Point mutations in a nanobody designed against a bacterial MmcQ/YjbR family protein

The target is a bacterial DNA-binding protein of the MmcQ/YjbR family.

Target sequence: MNINDLKNYCLNKKGVYIDFPFDDRTITFKIGSKMFALSDIKTGEEKNLKVNLKCNPELAMDLRNIYEGVIPGWHMNKKHWNSVFLNSDIPINEIFKMIDHSYELVFKSLKKSEKAKIEV

Starting nanobody (VHH), numbered sequentially along the chain: QVQLQESGGGLVQAGGSLRLSCAASGSLFDVLNLGWYRQAPGKLRELVAAIQIGGKLYYADSVKGRFTISRDNAKNTVYLQMNSLKAEDTAVYYCNAVLFDGSDLEQYWGQGTQVTVSS

Predicted complex (target, then binder):
Amino acid sequence: MNINDLKNYCLNKKGVYIDFPFDDRTITFKIGSKMFALSDIKTGEEKNLKVNLKCNPELAMDLRNIYEGVIPGWHMNKKHWNSVFLNSDIPINEIFKMIDHSYELVFKSLKKSEKAKIEV
Amino acid sequence: QVQLQESGGGLVQAGGSLRLSCAASGSLFDVLNLGWYRQAPGKLRELVAAIQIGGKLYYADSVKGRFTISRDNAKNTVYLQMNSLKAEDTAVYYCNAVLFDGSDLEQYWGQGTQVTVSS
């Protein structure tokens, strides 16, 4: 799974757009005013490509125990965020489920007006 | 909660200079990552310059050497000094603040200020 695969999957979700809020290599996937996915696109090996995803805290701990490719969120709140390596021991369909989960958590946290703009 | 108010936009001749200001309300200024975006008609909004909490700077290649971002913590204000302006710098410029509390990333926007560079 490469950066284009990540972009395509995230951008197909309703209301998703990308932004580079810090520099030209930190990509964020956002809905409304909030992000649900963040990745540092460095020049180098794709084996180190990871995405930070929001996660229910109990599920986050479970996923870290199941997969070597799931670690506490790098530079994030480690209770609510995982770092997920895209080219690791994680099946690609499980990565998509983790992305879906993050999107849903962040969507639920949006203001009513932001939700309305997306649900059209 | 953060409110942002831009000022300093206007009409300027190519080769000229403008200084944009963005005043931030509230007590959170010291923990904000601050930036300037621009959007020209028919184009996507782009990050032009940013200054992170730790002082790390970013400039888009199109503005390096011409633009300088700075912050004044005493005034809760971020600046964009724009020198050697070109017609392609014509855009609405938006002040942007990013608050990251370790759990949520929140982004705040000003209303925008028009910069028009005449040839």

However plausible they look, all structures and binding effects described here are computed predictions, not measurements.

(1) The mutation p.Phe100Tyr, in the binder's CDR3, gives a candidate predicted to bind far more tightly than the starting design, which cannot be placed reliably on the target. Tyrosine keeps the aromatic ring and adds a hydroxyl, yet it only grazes target Phe22, His75 and Met76, so its contacts do not explain the size of the gain. This candidate becomes the incumbent.

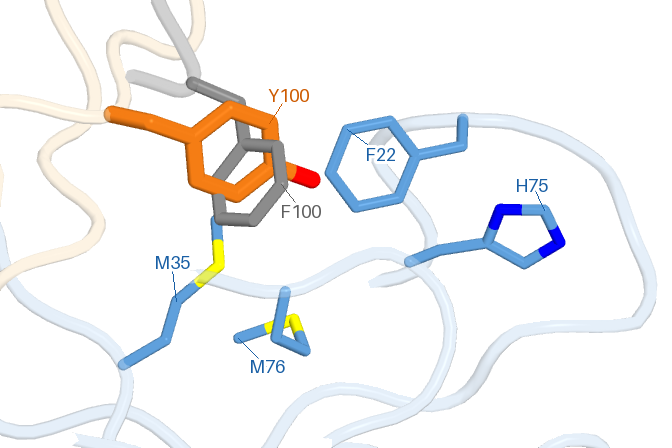
The p.Phe100Tyr site, with the old side chain in gray, the new one in orange, and target Phe22, Met35, His75 and Met76 in blue. Dashes in these pictures mark polar contacts in a single prediction; only those that persist from model to model count as bonds in the text.

(2) Also in CDR3, p.Ser103Glu is predicted to be helpful. Serine lies against target His80 and makes a backbone hydrogen bond to target Trp81. Glutamate keeps both contacts and reaches target Lys54, forming a salt bridge that probably contributes to the gain. Binder Tyr100 also settles against target Asn77 and Trp81 and hydrogen bonds to the Asn77 backbone, while binder Leu105 loses contact with Trp81. The mutation is carried forward.

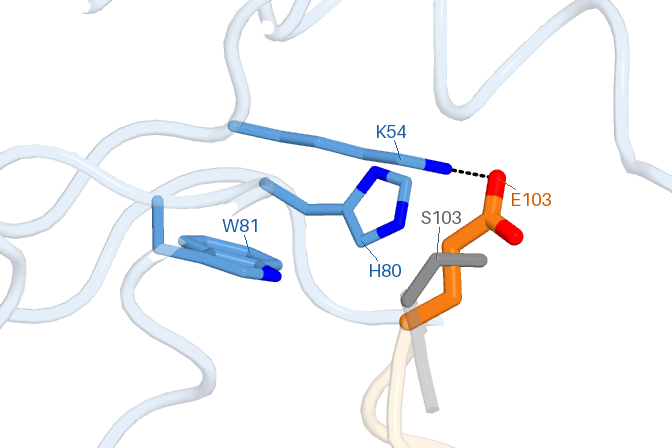
The p.Ser103Glu site with target Lys54, His80 and Trp81.

(3) With p.Tyr100Leu, the candidate is predicted to bind about as tightly as the incumbent. Leucine gives up the tyrosine's contacts with target Met76, Asn77 and Trp81, and binder Gly102 loses a backbone hydrogen bond to Asn77. In exchange, Leu100 meets target Phe22 and binder Leu105 regains Trp81, so new hydrophobic packing may offset the losses. The incumbent keeps Tyr100.

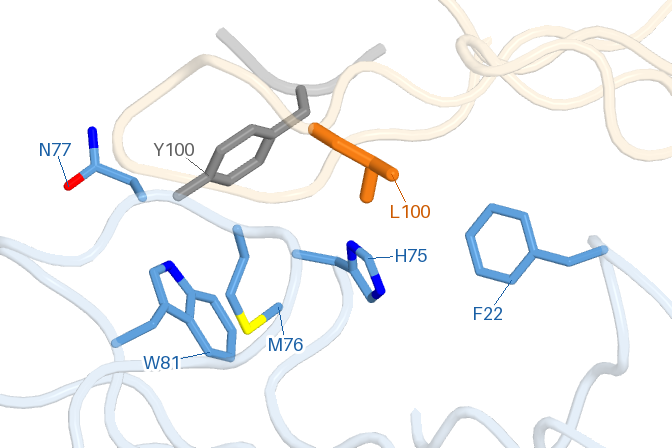
A close view of p.Tyr100Leu with target Phe22, His75, Met76, Asn77 and Trp81.

(4) The CDR3 mutation p.Glu103Asp is predicted to be very harmful. Glutamate pairs with target Lys54 and contacts His80 and Trp81, whereas the aspartate candidate has no dependable bound arrangement. A carboxylate on a side chain one methylene shorter may be poorly placed. Loss of the salt bridge alone is an unlikely explanation, because serine supported a modelled complex without it. Glu103 stays.

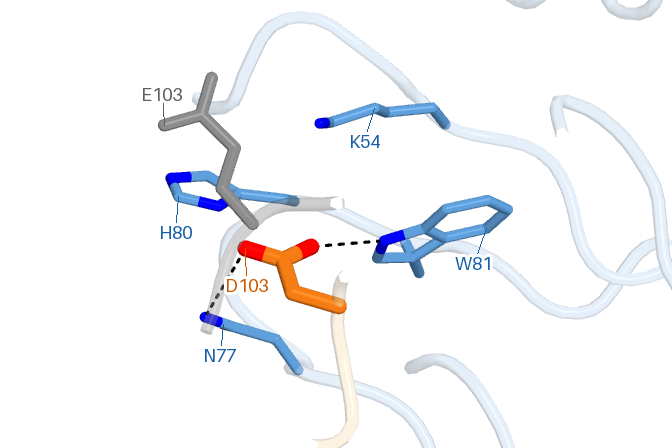
Target Lys54, Asn77, His80 and Trp81 around p.Glu103Asp.

(5) In CDR1, p.Asn33Ala yields a candidate predicted to bind more tightly. Both asparagine and alanine rest against target Phe22, and the differences appear nearby: binder Leu32 and Gln52 now pack against that residue, and Gln52 gains a hydrogen bond to its backbone. The smaller, nonpolar side chain plausibly lets CDR1 and CDR2 close around the ring. This candidate replaces the incumbent.

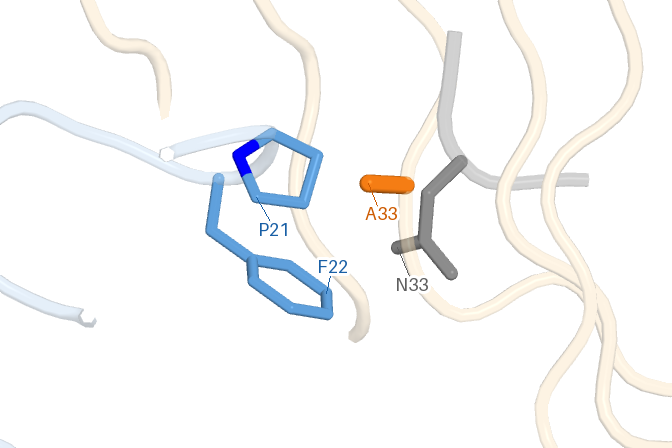
The p.Asn33Ala site with target Pro21 and Phe22.

(6) The candidate carrying p.Leu105Ser in CDR3 is predicted to bind far more weakly. In the incumbent, binder Leu105 sits among target Met35, Leu38 and Trp81 and shares a main-chain hydrogen bond with Met35. With serine, no reliable complex emerges, probably because a small polar side chain cannot cover this hydrophobic patch. The mutation is discarded.

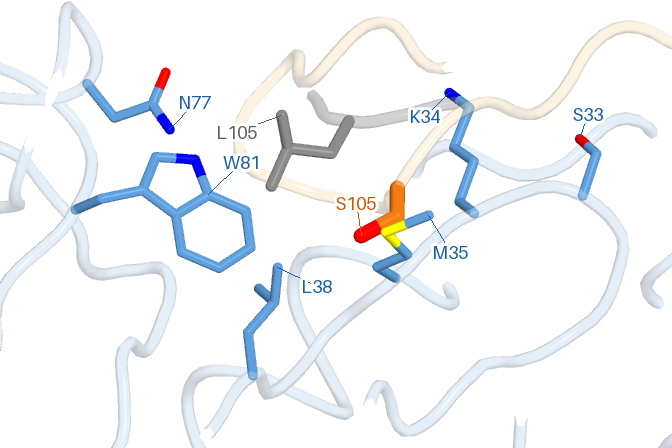
The p.Leu105Ser variant laid onto the incumbent's pose, with target residues including Met35, Leu38 and Trp81.

(7) The CDR1 mutation p.Leu32Ile is predicted to be harmless, though it brings no clear benefit. Isoleucine contacts target Phe22 as leucine does, and binder Leu47, in the framework, picks up a contact with the same residue. The two isomers appear to offer comparable nonpolar surface to the ring. The incumbent retains Leu32.

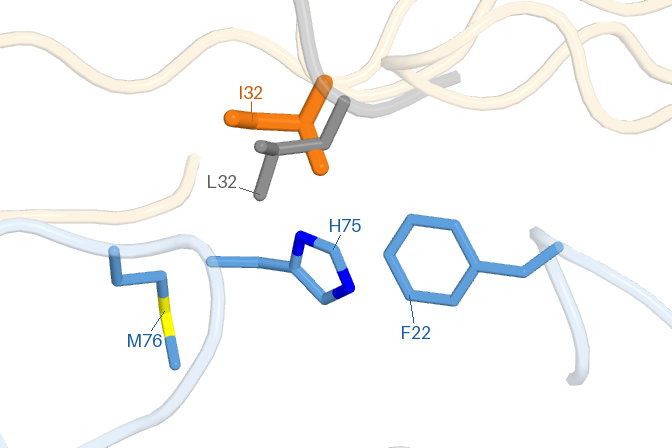
A close view of p.Leu32Ile with target Phe22, His75 and Met76.

(8) In CDR2, p.Tyr58Thr is predicted to be strongly harmful. Tyrosine spans target Asp23 and Asp24, while the shorter threonine reaches only Asp23. Binder Leu47 also loses its packing against Asp23, and binder Gln52 its packing against target Phe22. A new hydrogen bond from binder Tyr37 to the backbone of target Phe20 does not compensate, suggesting that the large ring supports the fit along this target loop. Tyr58 is kept.

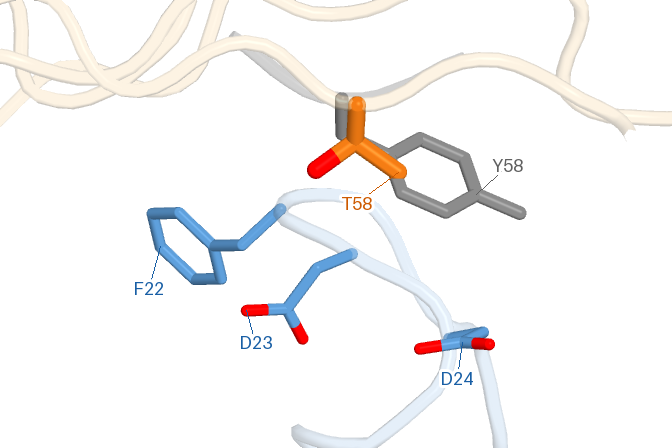
Target Phe22, Asp23 and Asp24 beside p.Tyr58Thr.

(9) With p.Leu105Thr, the nanobody is predicted to bind much more weakly. Threonine still touches target Met35 and adds Met76, but it lacks leucine's contacts with target Leu38 and Trp81 and the main-chain hydrogen bond to Met35. Together with the serine result, this suggests that the site needs a longer, fully nonpolar side chain. The incumbent is unchanged.

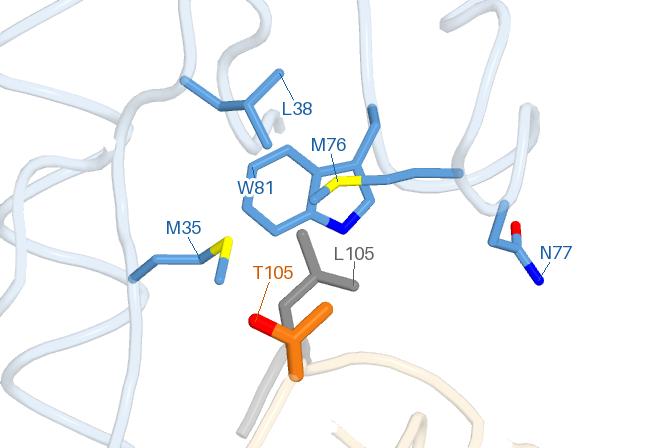
The p.Leu105Thr site with target Met35, Leu38, Met76, Asn77 and Trp81.

(10) At the neighboring CDR3 position, p.Asp104Trp is predicted to be harmful. Aspartate forms salt bridges with target Lys34 and Lys54 and a hydrogen bond to target Ser109. Tryptophan lies against all three, as well as the target's own Leu105 and Val106, but makes none of those polar bonds. Between two lysines, a negative charge seems to be worth more than broader packing. Asp104 remains.

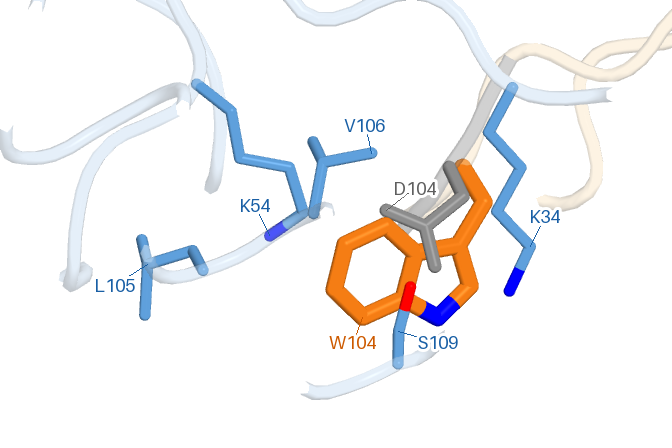
A close view of p.Asp104Trp with target Lys34, Lys54, Leu105, Val106 and Ser109.

(11) The CDR1 candidate p.Leu32Tyr is predicted to bind more weakly. Tyrosine preserves leucine's contact with target Phe22, extends to target His75 and Met76, and hydrogen bonds to the His75 backbone. Binder Leu47 also gains contact with Phe22. These added contacts do not account for the decline, although fitting a larger, more polar side chain could carry a cost. The mutation is not adopted.

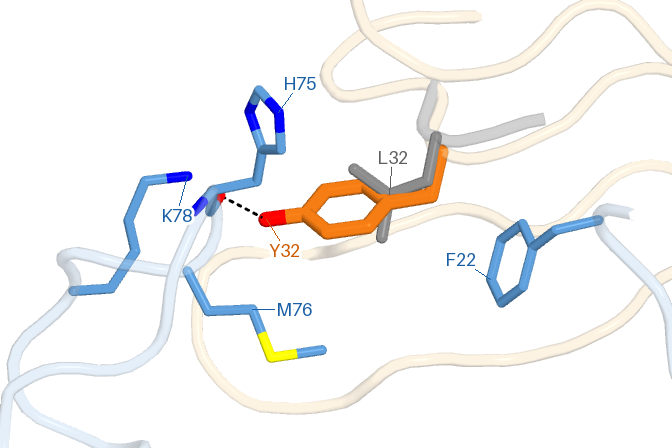
Target Phe22, His75, Met76 and Lys78 around p.Leu32Tyr.

(12) The CDR2 mutation p.Gln52Val is predicted to be harmful. Glutamine packs against target Phe22 and hydrogen bonds both to its backbone and to target Asp23. Valine retains the packing but has no polar side-chain group, and the loss of those bonds is the likely cause. The incumbent keeps Gln52.

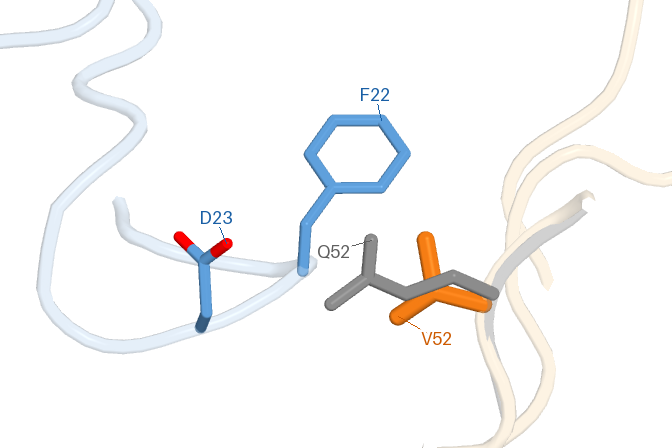
The p.Gln52Val site with target Phe22 and Asp23.

(13) For p.Tyr58Trp, predicted binding is essentially unchanged. Tryptophan covers target Asp23 and Asp24 as tyrosine does, although binder Gln52 no longer packs against target Phe22. Set beside the threonine result, this suggests that position 58 needs enough size to span both aspartates, which either aromatic side chain supplies. The incumbent stands.

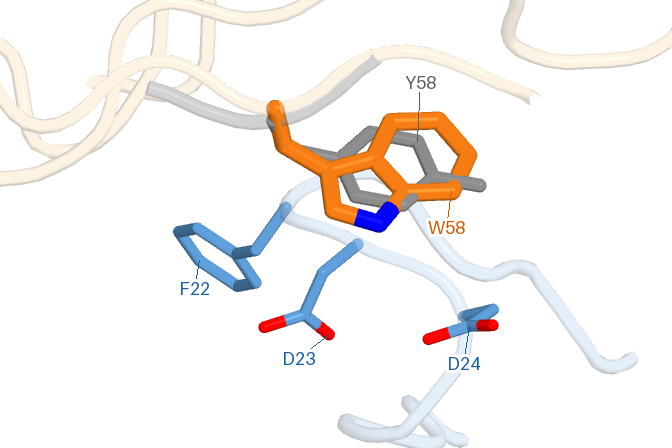
A close view of p.Tyr58Trp with target Phe22, Asp23 and Asp24.

(14) A candidate with p.Gln52Thr is predicted to bind more weakly than the incumbent. Like valine, threonine stays in contact with target Phe22 but loses the hydrogen bonds to its backbone and to target Asp23. Its hydroxyl does not replace the glutamine amide, which implies that reach and geometry matter here as well as polarity. Gln52 is again retained.

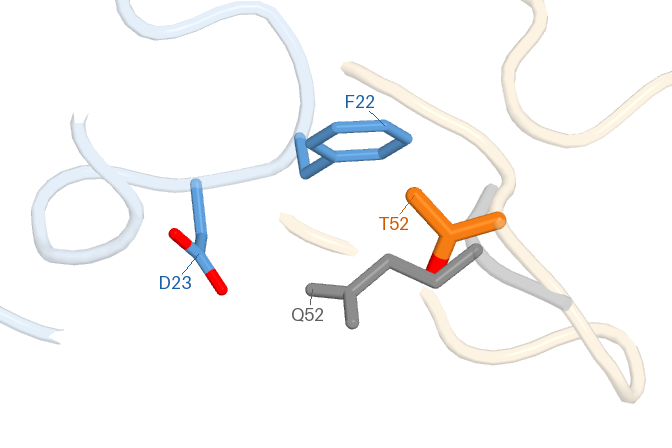
Target Phe22 and Asp23 beside p.Gln52Thr.

(15) Elsewhere in CDR2, p.Ala50Asp is predicted to be very harmful. Alanine and aspartate both make only marginal contact with target Pro21 and Phe22, and binder Leu47 gains a contact with Phe22, so the contacts leave the drop unexplained. One possibility is the cost of stripping water from a carboxylate beside nonpolar residues that offer no compensating charge. Ala50 stays.

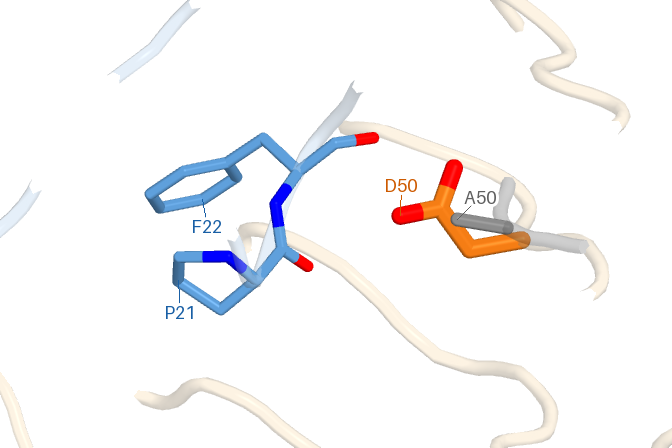
The p.Ala50Asp site with target Pro21 and Phe22.

(16) With p.Gln107Arg in CDR3, the candidate is predicted to bind far more weakly. Glutamine hydrogen bonds to target Asp19 and Lys30, lies against Lys30 and Met35, and pairs its backbone with that of target Ser33. The arginine candidate cannot be positioned with confidence. An amide can both donate and accept hydrogen bonds, whereas the longer arginine side chain only donates and may be repelled by Lys30. The mutation is rejected.

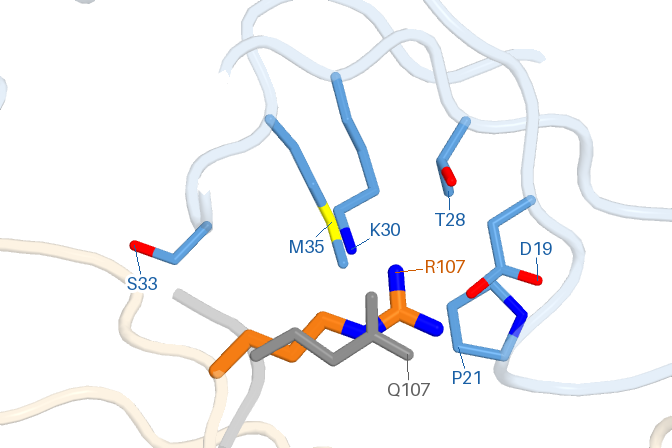
The p.Gln107Arg variant laid onto the incumbent's pose, with target residues including Asp19, Lys30, Ser33 and Met35.

The best design overall is candidate 5, which carries p.Asn33Ala/p.Phe100Tyr/p.Ser103Glu. It is predicted to bind far more tightly than the starting nanobody, and its interface is modelled with confidence.

Final sequence: QVQLQESGGGLVQAGGSLRLSCAASGSLFDVLALGWYRQAPGKLRELVAAIQIGGKLYYADSVKGRFTISRDNAKNTVYLQMNSLKAEDTAVYYCNAVLYDGEDLEQYWGQGTQVTVSS

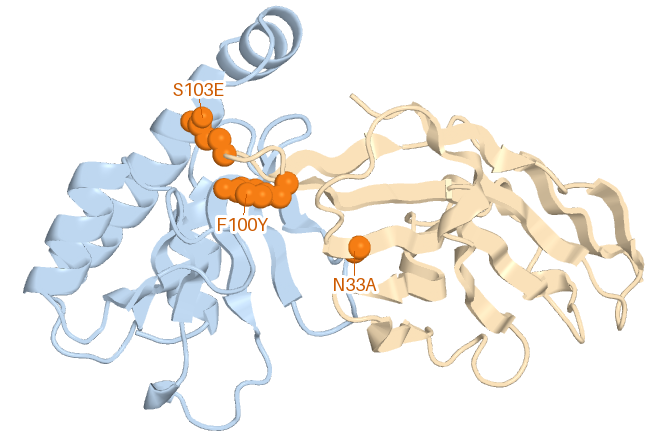
The whole final complex, with the target in pale blue, the binder in pale orange, and the side chains changed by p.Asn33Ala/p.Phe100Tyr/p.Ser103Glu as orange spheres.

Against this target, the predictions favor a CDR3 that pairs its backbone with target Ser33 and Met35 and matches the surrounding side-chain chemistry. Binder Glu103 and Asp104 supply negative charge, both to target Lys54 and the aspartate also to Lys34. Binder Leu105 provides hydrophobic bulk against target Met35, Leu38 and Trp81, and the neutral amide of binder Gln107 bridges target Asp19 and Lys30. At binder position 100, tyrosine, which ends up against target Met76 and Asn77, is much preferred to phenylalanine, although leucine does about as well as tyrosine.

The predictions also favor a close fit around the target loop from Pro21 to Asp24. On the binder, this means small alanines at positions 33 and 50, leucine or isoleucine at 32, a glutamine with the reach to hydrogen bond at 52, and tyrosine or tryptophan at 58.

The changes predicted to weaken binding, and so best avoided, are small polar residues at binder positions 58 and 105, short branched residues at 52, aspartate at 50 or 103, and arginine at 107. Tyrosine at 32 and tryptophan at 104 are also disfavored even though they touch more of the target, which suggests that matching length, charge and hydrogen bonding matters more here than adding contacts.